User: My target is a LytR/AlgR family response regulator transcription factor from Butyricimonas: MEKNARGGSAPVRPARRINRGLFILNGECRQRYLYVDILLVEASRSYCHVYLKDGTRLTVTSPLLALERKLPWRLFARVHQSYLVNLLHVDAFFGTSVVRVGGKLIPVSKPNRKELLEVFNILEDTSKRSAKEEDKE

The starting design is a 64-residue minibinder: QPLYEIEIEPIRELTEKEKKEYERAKRELEELVKKNNLKAAIALVAKIMEESNAFSFTLKYLKQ

Predicted complex (target, then binder):
């Protein structure tokens, strides 16, 4: 008989999960906020501010890492030590170091800049100069 | 006649040093916005964000 390192068996089917949004305490209840409605999360010491499309700002008593782990990684990127942004709501780049998300200017840390640009469909510059001169990084 | 406004807000309660930084940043941004020098204003915003985690910045386009 083979020895079982875990000593037991897990359930044969996963728990049901509905993954359209995050439930956050808001007054008398935990309310679900749809991912599409969340613009970004901003760290403030032991608190975070969750910014919504409608201009609402929620304050949550969780660190940014906890929110990062709960939010879908395909949609929310940690672009800076203090910022988690919804990639669907990035609507402008100012060079490579600042993005706009729902009007807010969000810094992009150096390690994240190239990777972040690769997420999006970006029309190449049509200005015609020597490509080697323009591409000097 | 500026085309843009850049609003600076504290994210949290500021130290006395940060209050002075806030007032300085607000003045410098206002001057750059008056000149419609968005490139310089964004560069200043980026610099401030490198030096401090106390402030949030919002870019608004102004209607004529």
């Amino acid at each position: 008989m083979e020895k079982n390192a875990r000593g037991g068996s897990a359930p044969v089917r996963p728990a049901r999960r509905i993954n359209r949004g995050l439930f956050i305490l808001n007054g008398e209840c935990r309310q679900r906020y749809l991912y599409v409605d969340i613009l970004l999360v901003e760290a403030s010491r032991s608190y975070c501010h969750v910014y919504l499309k409608d201009g609402t700002r929620l304050t949550v008593t969780s660190p940014l890492l906890a929110l990062e782990r709960k939010l879908p990684w395909r949609l929310f990127a940690r672009v800076h030590q203090s910022y988690l942004v919804n990639l669907l709501h990035v609507d402008a780049f100012f060079g490579t170091s600042v993005v706009r998300v729902g009007g807010k200017l969000i810094p992009v840390s150096k390690p994240n800049r190239k990777e972040l640009l690769e997420v999006f469909n970006i029309l190449e510059d049509t200005s015609k100069r020597s490509a080697k001169e323009e591409d000097k990084e | 006649q500026p085309l843009y406004e850049i609003e600076i807000e504290p994210i949290r309660e500021l130290t006395e040093k940060e209050k002075k930084e806030y007032e300085r940043a607000k003045r410098e941004l206002e001057e750059l916005v008056k000149k419609n020098n968005l490139k310089a204003a964004i560069a200043l915003v980026a610099k401030i964000m490198e030096e401090s985690n106390a402030f949030s910045f919002t870019l608004k386009y102004l209607k004529q």

How does it sit?

Expert: The binder's second strand pairs with the target's backbone, Phe57 with target Leu105 and Leu59 with target Gly103. From its second helix, Ile42, Val45 and Met49 cover a hydrophobic patch formed by target Phe94, Val98, Leu105 and Pro107. A binder loop carrying Ile11 and Arg12 lies by target Glu42 and Arg45. All structures and mutation effects here are computed, not measured.

User: Binder Leu59 rests against target Phe94, Arg100 and Leu105. Would L59E leave predicted binding unaffected?

Expert: No, it is expected to drop sharply. No reliable pose emerges, but a carboxylate probably suits those hydrophobic neighbours poorly, even with an arginine nearby.

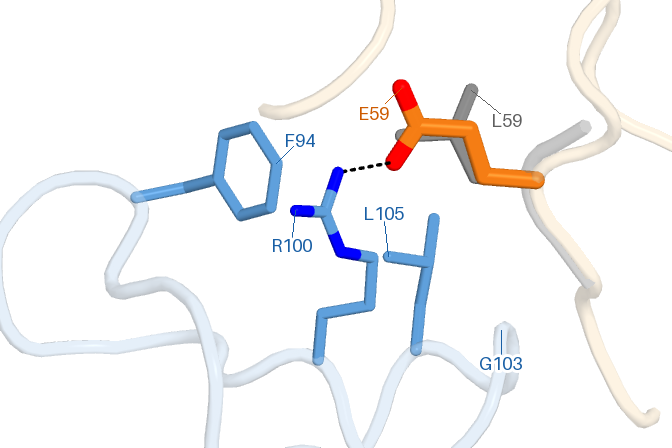
L59E, with the old side chain gray, the new one orange, and target Phe94, Arg100, Gly103 and Leu105 blue. In every panel, a dashed line is a polar contact in that particular model; some don't hold up in repeat predictions, and the text doesn't count them.

User: Binder Met49 touches target Pro107. Does M49A/L59E show enhanced predicted affinity over the baseline?

Expert: No, modelled affinity is diminished. The binder's placement is uncertain, leaving unexplained why the pair costs less than L59E alone.

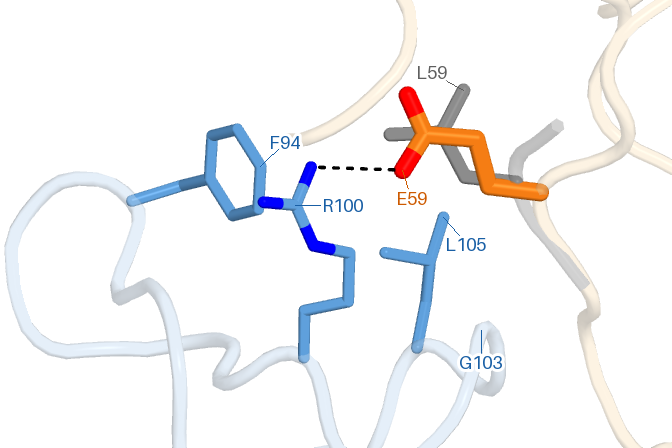
L59E, from M49A/L59E, beside target Phe94, Arg100, Gly103 and Leu105.

User: If L59A trimmed that same leucine, would predicted binding suffer?

Expert: Yes, it is expected to suffer. There is no dependable pose, but alanine adds no charge, suggesting that leucine's hydrophobic bulk itself matters.

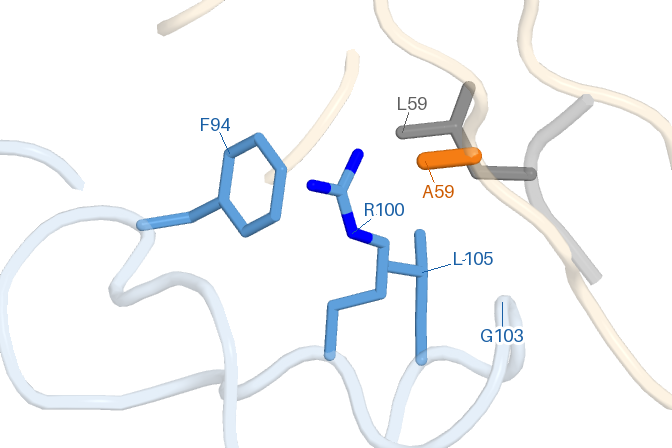
L59A beside target Phe94, Arg100, Gly103 and Leu105.

User: Binder Leu38 grazes target Phe94, and binder Ser56 hydrogen-bonds to target Lys104. Is modelled binding unaffected by L38A/S56N?

Expert: No, predicted binding falls steeply. The binder cannot be placed with confidence, and either mutation could be responsible.

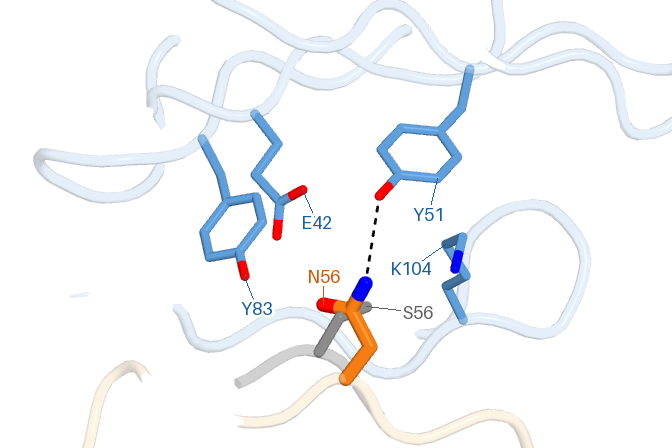
S56N near target Glu42, Tyr51, Tyr83 and Lys104.

User: F55M/S56E changes that serine and binder Phe55, which brushes target Tyr83. Is computed affinity enhanced?

Expert: No, it is predicted to diminish. Glutamate could in principle pair with target Lys104, but no trustworthy pose supports that.

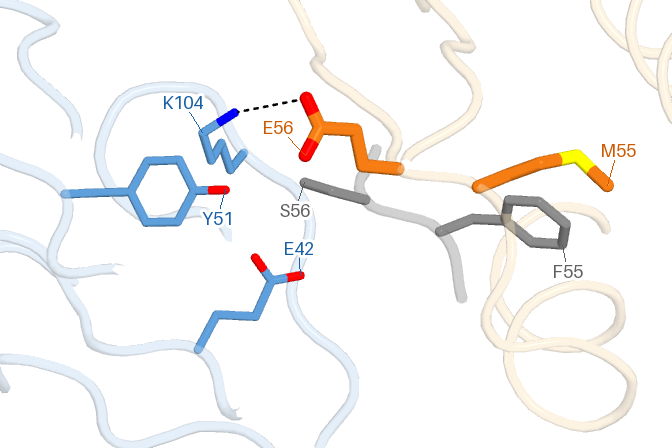
F55M/S56E near target Glu42, Tyr51 and Lys104.

User: S56V/T58E replaces the serine along with binder Thr58, which lies against target Gly103. Would predicted binding suffer?

Expert: Yes, modelled binding weakens, and the pose is unresolved. Every design replacing Ser56 so far loses ground, hinting that a small hydroxyl suits it, though none changes it alone.

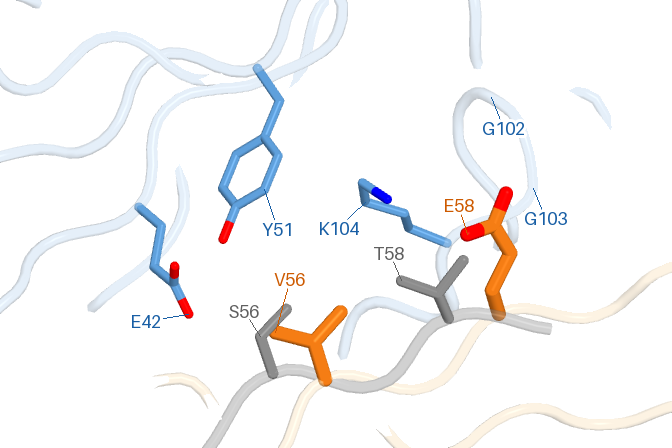
S56V/T58E near target Gly102, Gly103 and Lys104.

User: Binder Ile42 contacts target Phe94, Val98 and Leu105. Is it true that I42V leaves predicted binding unaffected?

Expert: Yes, essentially unaffected in the prediction. Valine loses target Leu105 but keeps the other two, which apparently suffices. The starting design remains the baseline.

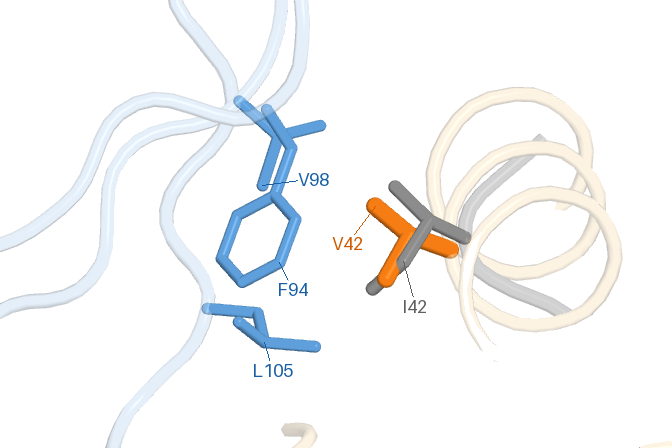
I42V beside target Phe94, Val98 and Leu105.

User: Does M49F, replacing the methionine on target Pro107, enhance predicted affinity?

Expert: Yes, modelled affinity is greatly enhanced, and this becomes the baseline. Phe49 reaches both Leu105 and Pro107 of the target. Binder Ile6 also gains contact with target Leu105, while binder Tyr61 stops packing against target Arg100. The broad, rigid ring probably covers the hydrophobic patch more fully than methionine.

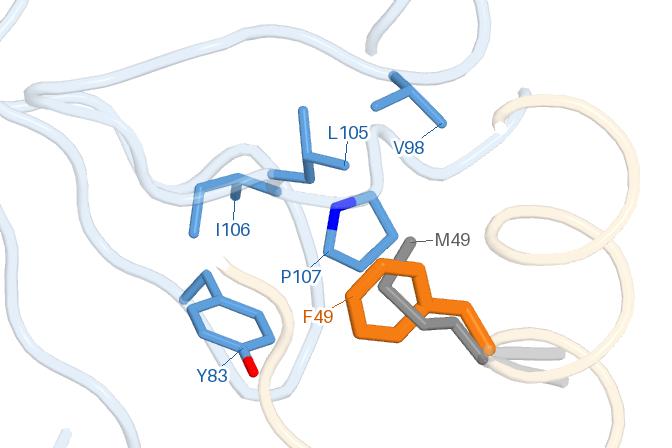
M49F among target Tyr83, Val98, Leu105, Ile106 and Pro107.

User: Binder Arg12 lies against target Arg45, while binder Asn37 has no lasting target contact. Would predicted binding suffer with R12Y/N37D?

Expert: No, it is actually expected to improve, and both mutations join the baseline. Tyr12 keeps the contact with target Arg45, and Asp37 still makes no consistent contact. Relief of repulsion between the arginines is the likely reason, although the mutations are not separated.

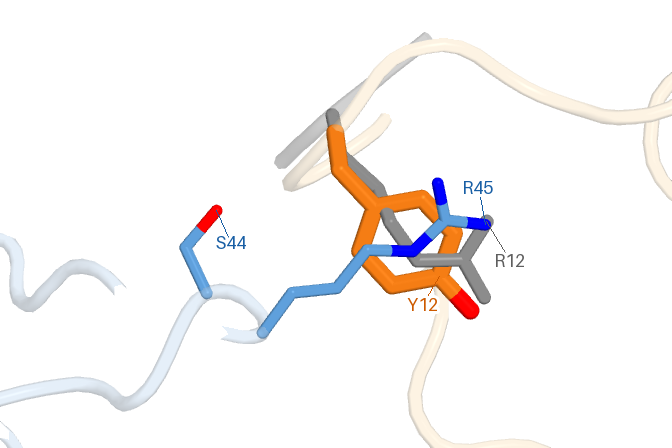
R12Y beside target Ser44 and Arg45.

User: Binder Glu18 skims target Arg45, and binder Ile42 sits on the hydrophobic patch. Would E18D/I42P leave modelled binding unaffected?

Expert: No, predicted binding drops sharply. Asp18 remains a marginal contact, while Pro42 keeps only target Phe94, losing Val98 and Leu105. Lost packing is a plausible cause, and proline may also distort the helix.

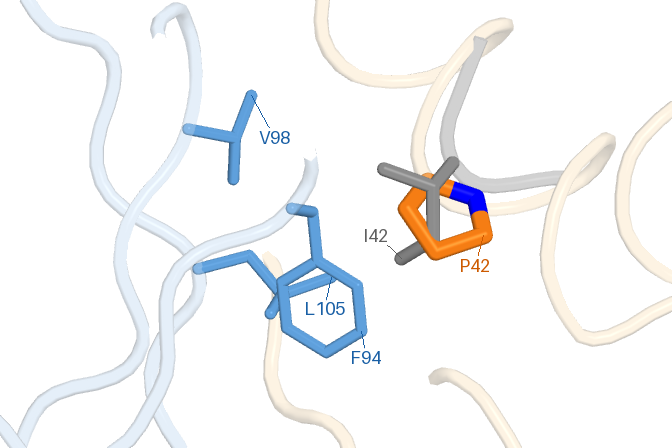
I42P beside target Phe94, Val98 and Leu105.

User: Binder Tyr12 rests on target Arg45, and binder Asn53 just reaches target His80, Gln81 and Ser82. Does Y12R/N53H enhance predicted affinity?

Expert: No, computed affinity is greatly diminished. His53 packs against target His80 and hydrogen-bonds to target Gln81, but Arg12 again puts like charges together, and binder Ile11 loses its packing with target Ser44. The loop's losses may outweigh the new contacts.

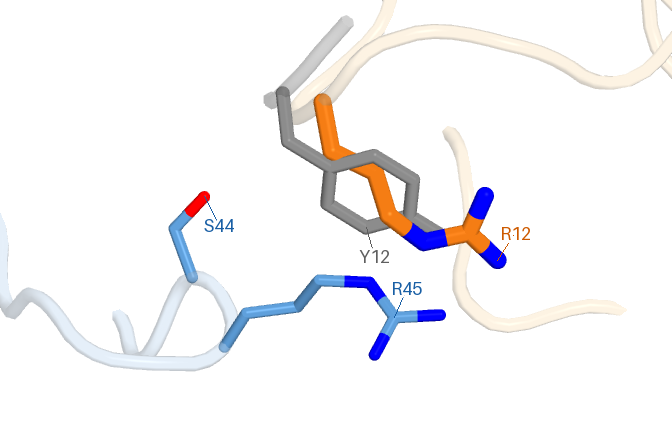
Y12R, from Y12R/N53H, beside target Ser44 and Arg45.

User: Y12R/T58D changes the same tyrosine plus binder Thr58, which now touches target Gly103 and hydrogen-bonds to target Lys104. Would predicted binding suffer?

Expert: Yes, it is expected to suffer badly. Asp58 forms a salt bridge with target Lys104, but binder Ser56 loses its hydrogen bond to that lysine. Arg12 again faces target Arg45, making repulsion a shared suspect in these two designs.

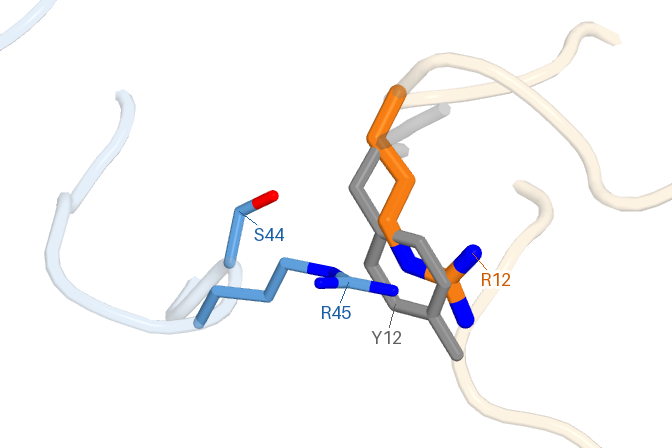
Y12R, from Y12R/T58D, beside target Ser44 and Arg45.

User: Binder Ile11 touches target Glu42 and Ser44, with a backbone hydrogen bond to the latter. Would I11K/N53D, which also replaces the asparagine grazing target Ser82, leave predicted binding unaffected?

Expert: No, modelled binding rises, and both mutations enter the baseline. Lys11 keeps those contacts and adds a hydrogen bond to the backbone of target Ala43. Asp53 hydrogen-bonds to target Ser82, and binder Phe49 gains contact with target Tyr83. Polar bonds around the hydrophobic patch probably help, though neither mutation can take sole credit.

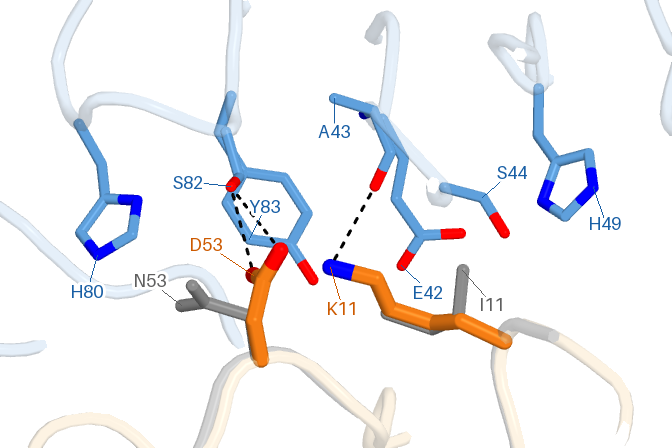
I11K/N53D near target Glu42, Ala43, Ser44, Ser82 and Tyr83.

User: K11Y/F55M replaces that lysine and the phenylalanine lightly touching target Tyr83. Is predicted affinity enhanced over the baseline?

Expert: No, modelled affinity is much diminished, with no reliable pose. Losing lysine's hydrogen bond may matter, but F55M also appears in an earlier design that fares worse, so the cause stays open.

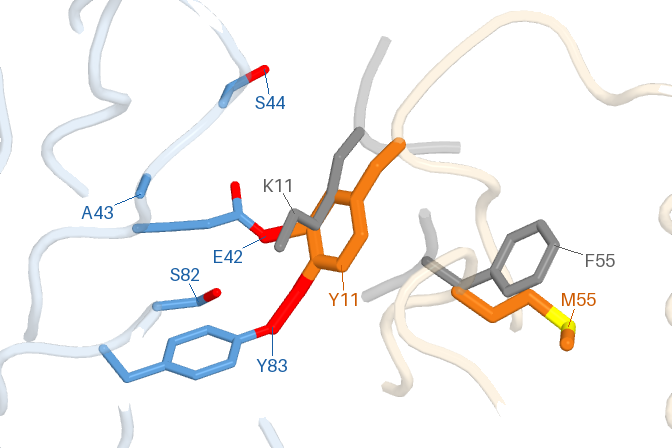
K11Y/F55M near target Glu42, Ala43, Ser44 and Tyr83.

User: If I42R replaced the isoleucine on target Phe94, Val98 and Leu105, would predicted binding suffer?

Expert: Yes, the expected loss is large. Arg42 retains only target Phe94. Binder Phe49 also loses target Tyr83, and binder Thr58 loses target Gly103. A long, charged side chain seems to unsettle a site that accepts isoleucine or valine.

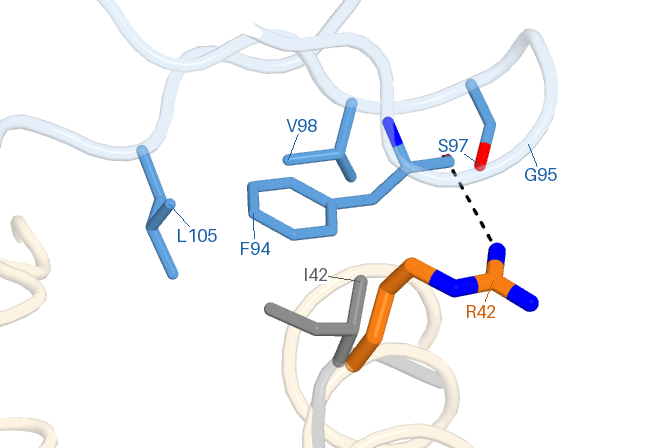
I42R beside target Phe94, Val98 and Leu105.

User: Binder Lys11 engages target Glu42, Ala43 and Ser44, and binder Tyr12 meets target Arg45. Does K11V/Y12R leave predicted binding unaffected?

Expert: No, computed binding falls steeply. Val11 keeps target Glu42 and the backbone bond to target Ser44, but loses the packing on that serine and the bond to target Ala43. Arg12 brings its charge close to target Arg45 without packing there, and binder Asp53 loses its bond to target Ser82. Repulsion and lost contacts probably both contribute.

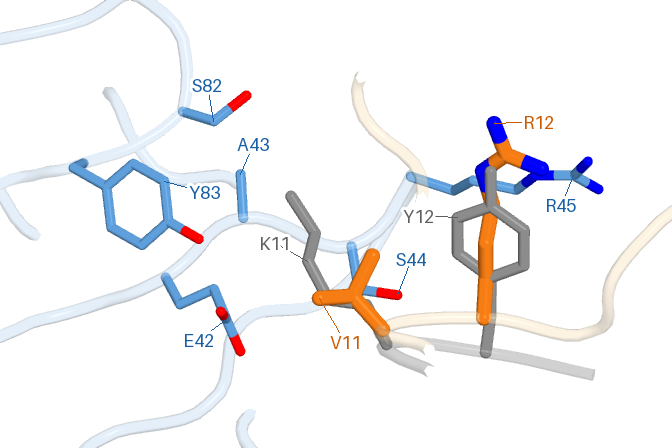
K11V/Y12R near target Glu42, Ala43, Ser44, Arg45 and Ser82.

User: Which design comes out best?

Expert: The one carrying I11K/R12Y/N37D/M49F/N53D, predicted to bind far better than the start, with a confidently modelled interface: QPLYEIEIEPKYELTEKEKKEYERAKRELEELVKKNDLKAAIALVAKIFEESDAFSFTLKYLKQ

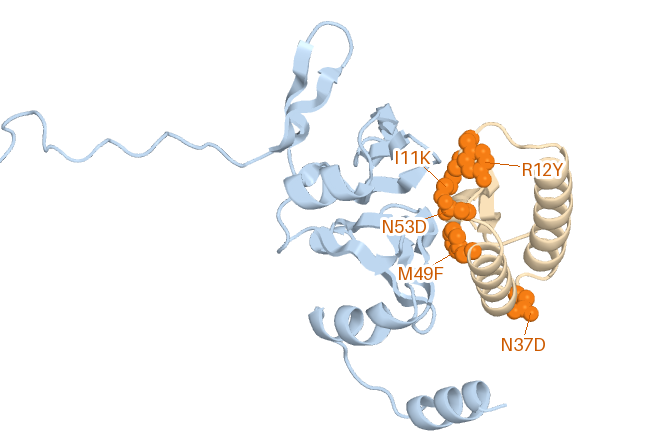
The final complex, with the target pale blue, the binder pale orange and side chains that differ from the start as orange spheres.

User: What does this target want from a binder?

Expert: The predictions favor hydrophobic cover over target Phe94, Val98, Leu105 and Pro107. On the binder, that means isoleucine or valine at 42 and phenylalanine at 49, the clearest single gain, supported by Ile6 and Val45. They also favor keeping the binder's paired strand, with Phe57 and Leu59 against target Leu105, Ser56 bonded to target Lys104, and Tyr61 bonded to target Arg100.

Around that core, the evidence comes from paired mutations. It favors binder Lys11 reaching the backbone of target Ala43, neutral Tyr12 against target Arg45, and Asp53 bonded to target Ser82. Binder Glu18 also forms a salt bridge with target Arg45 in the final model.

On the binder, the predictions argue against arginine at 12, proline or arginine at 42, and glutamate or alanine at 59. An added hydrogen bond or salt bridge need not improve predicted binding when the same design brings like charges together or gives up existing contacts.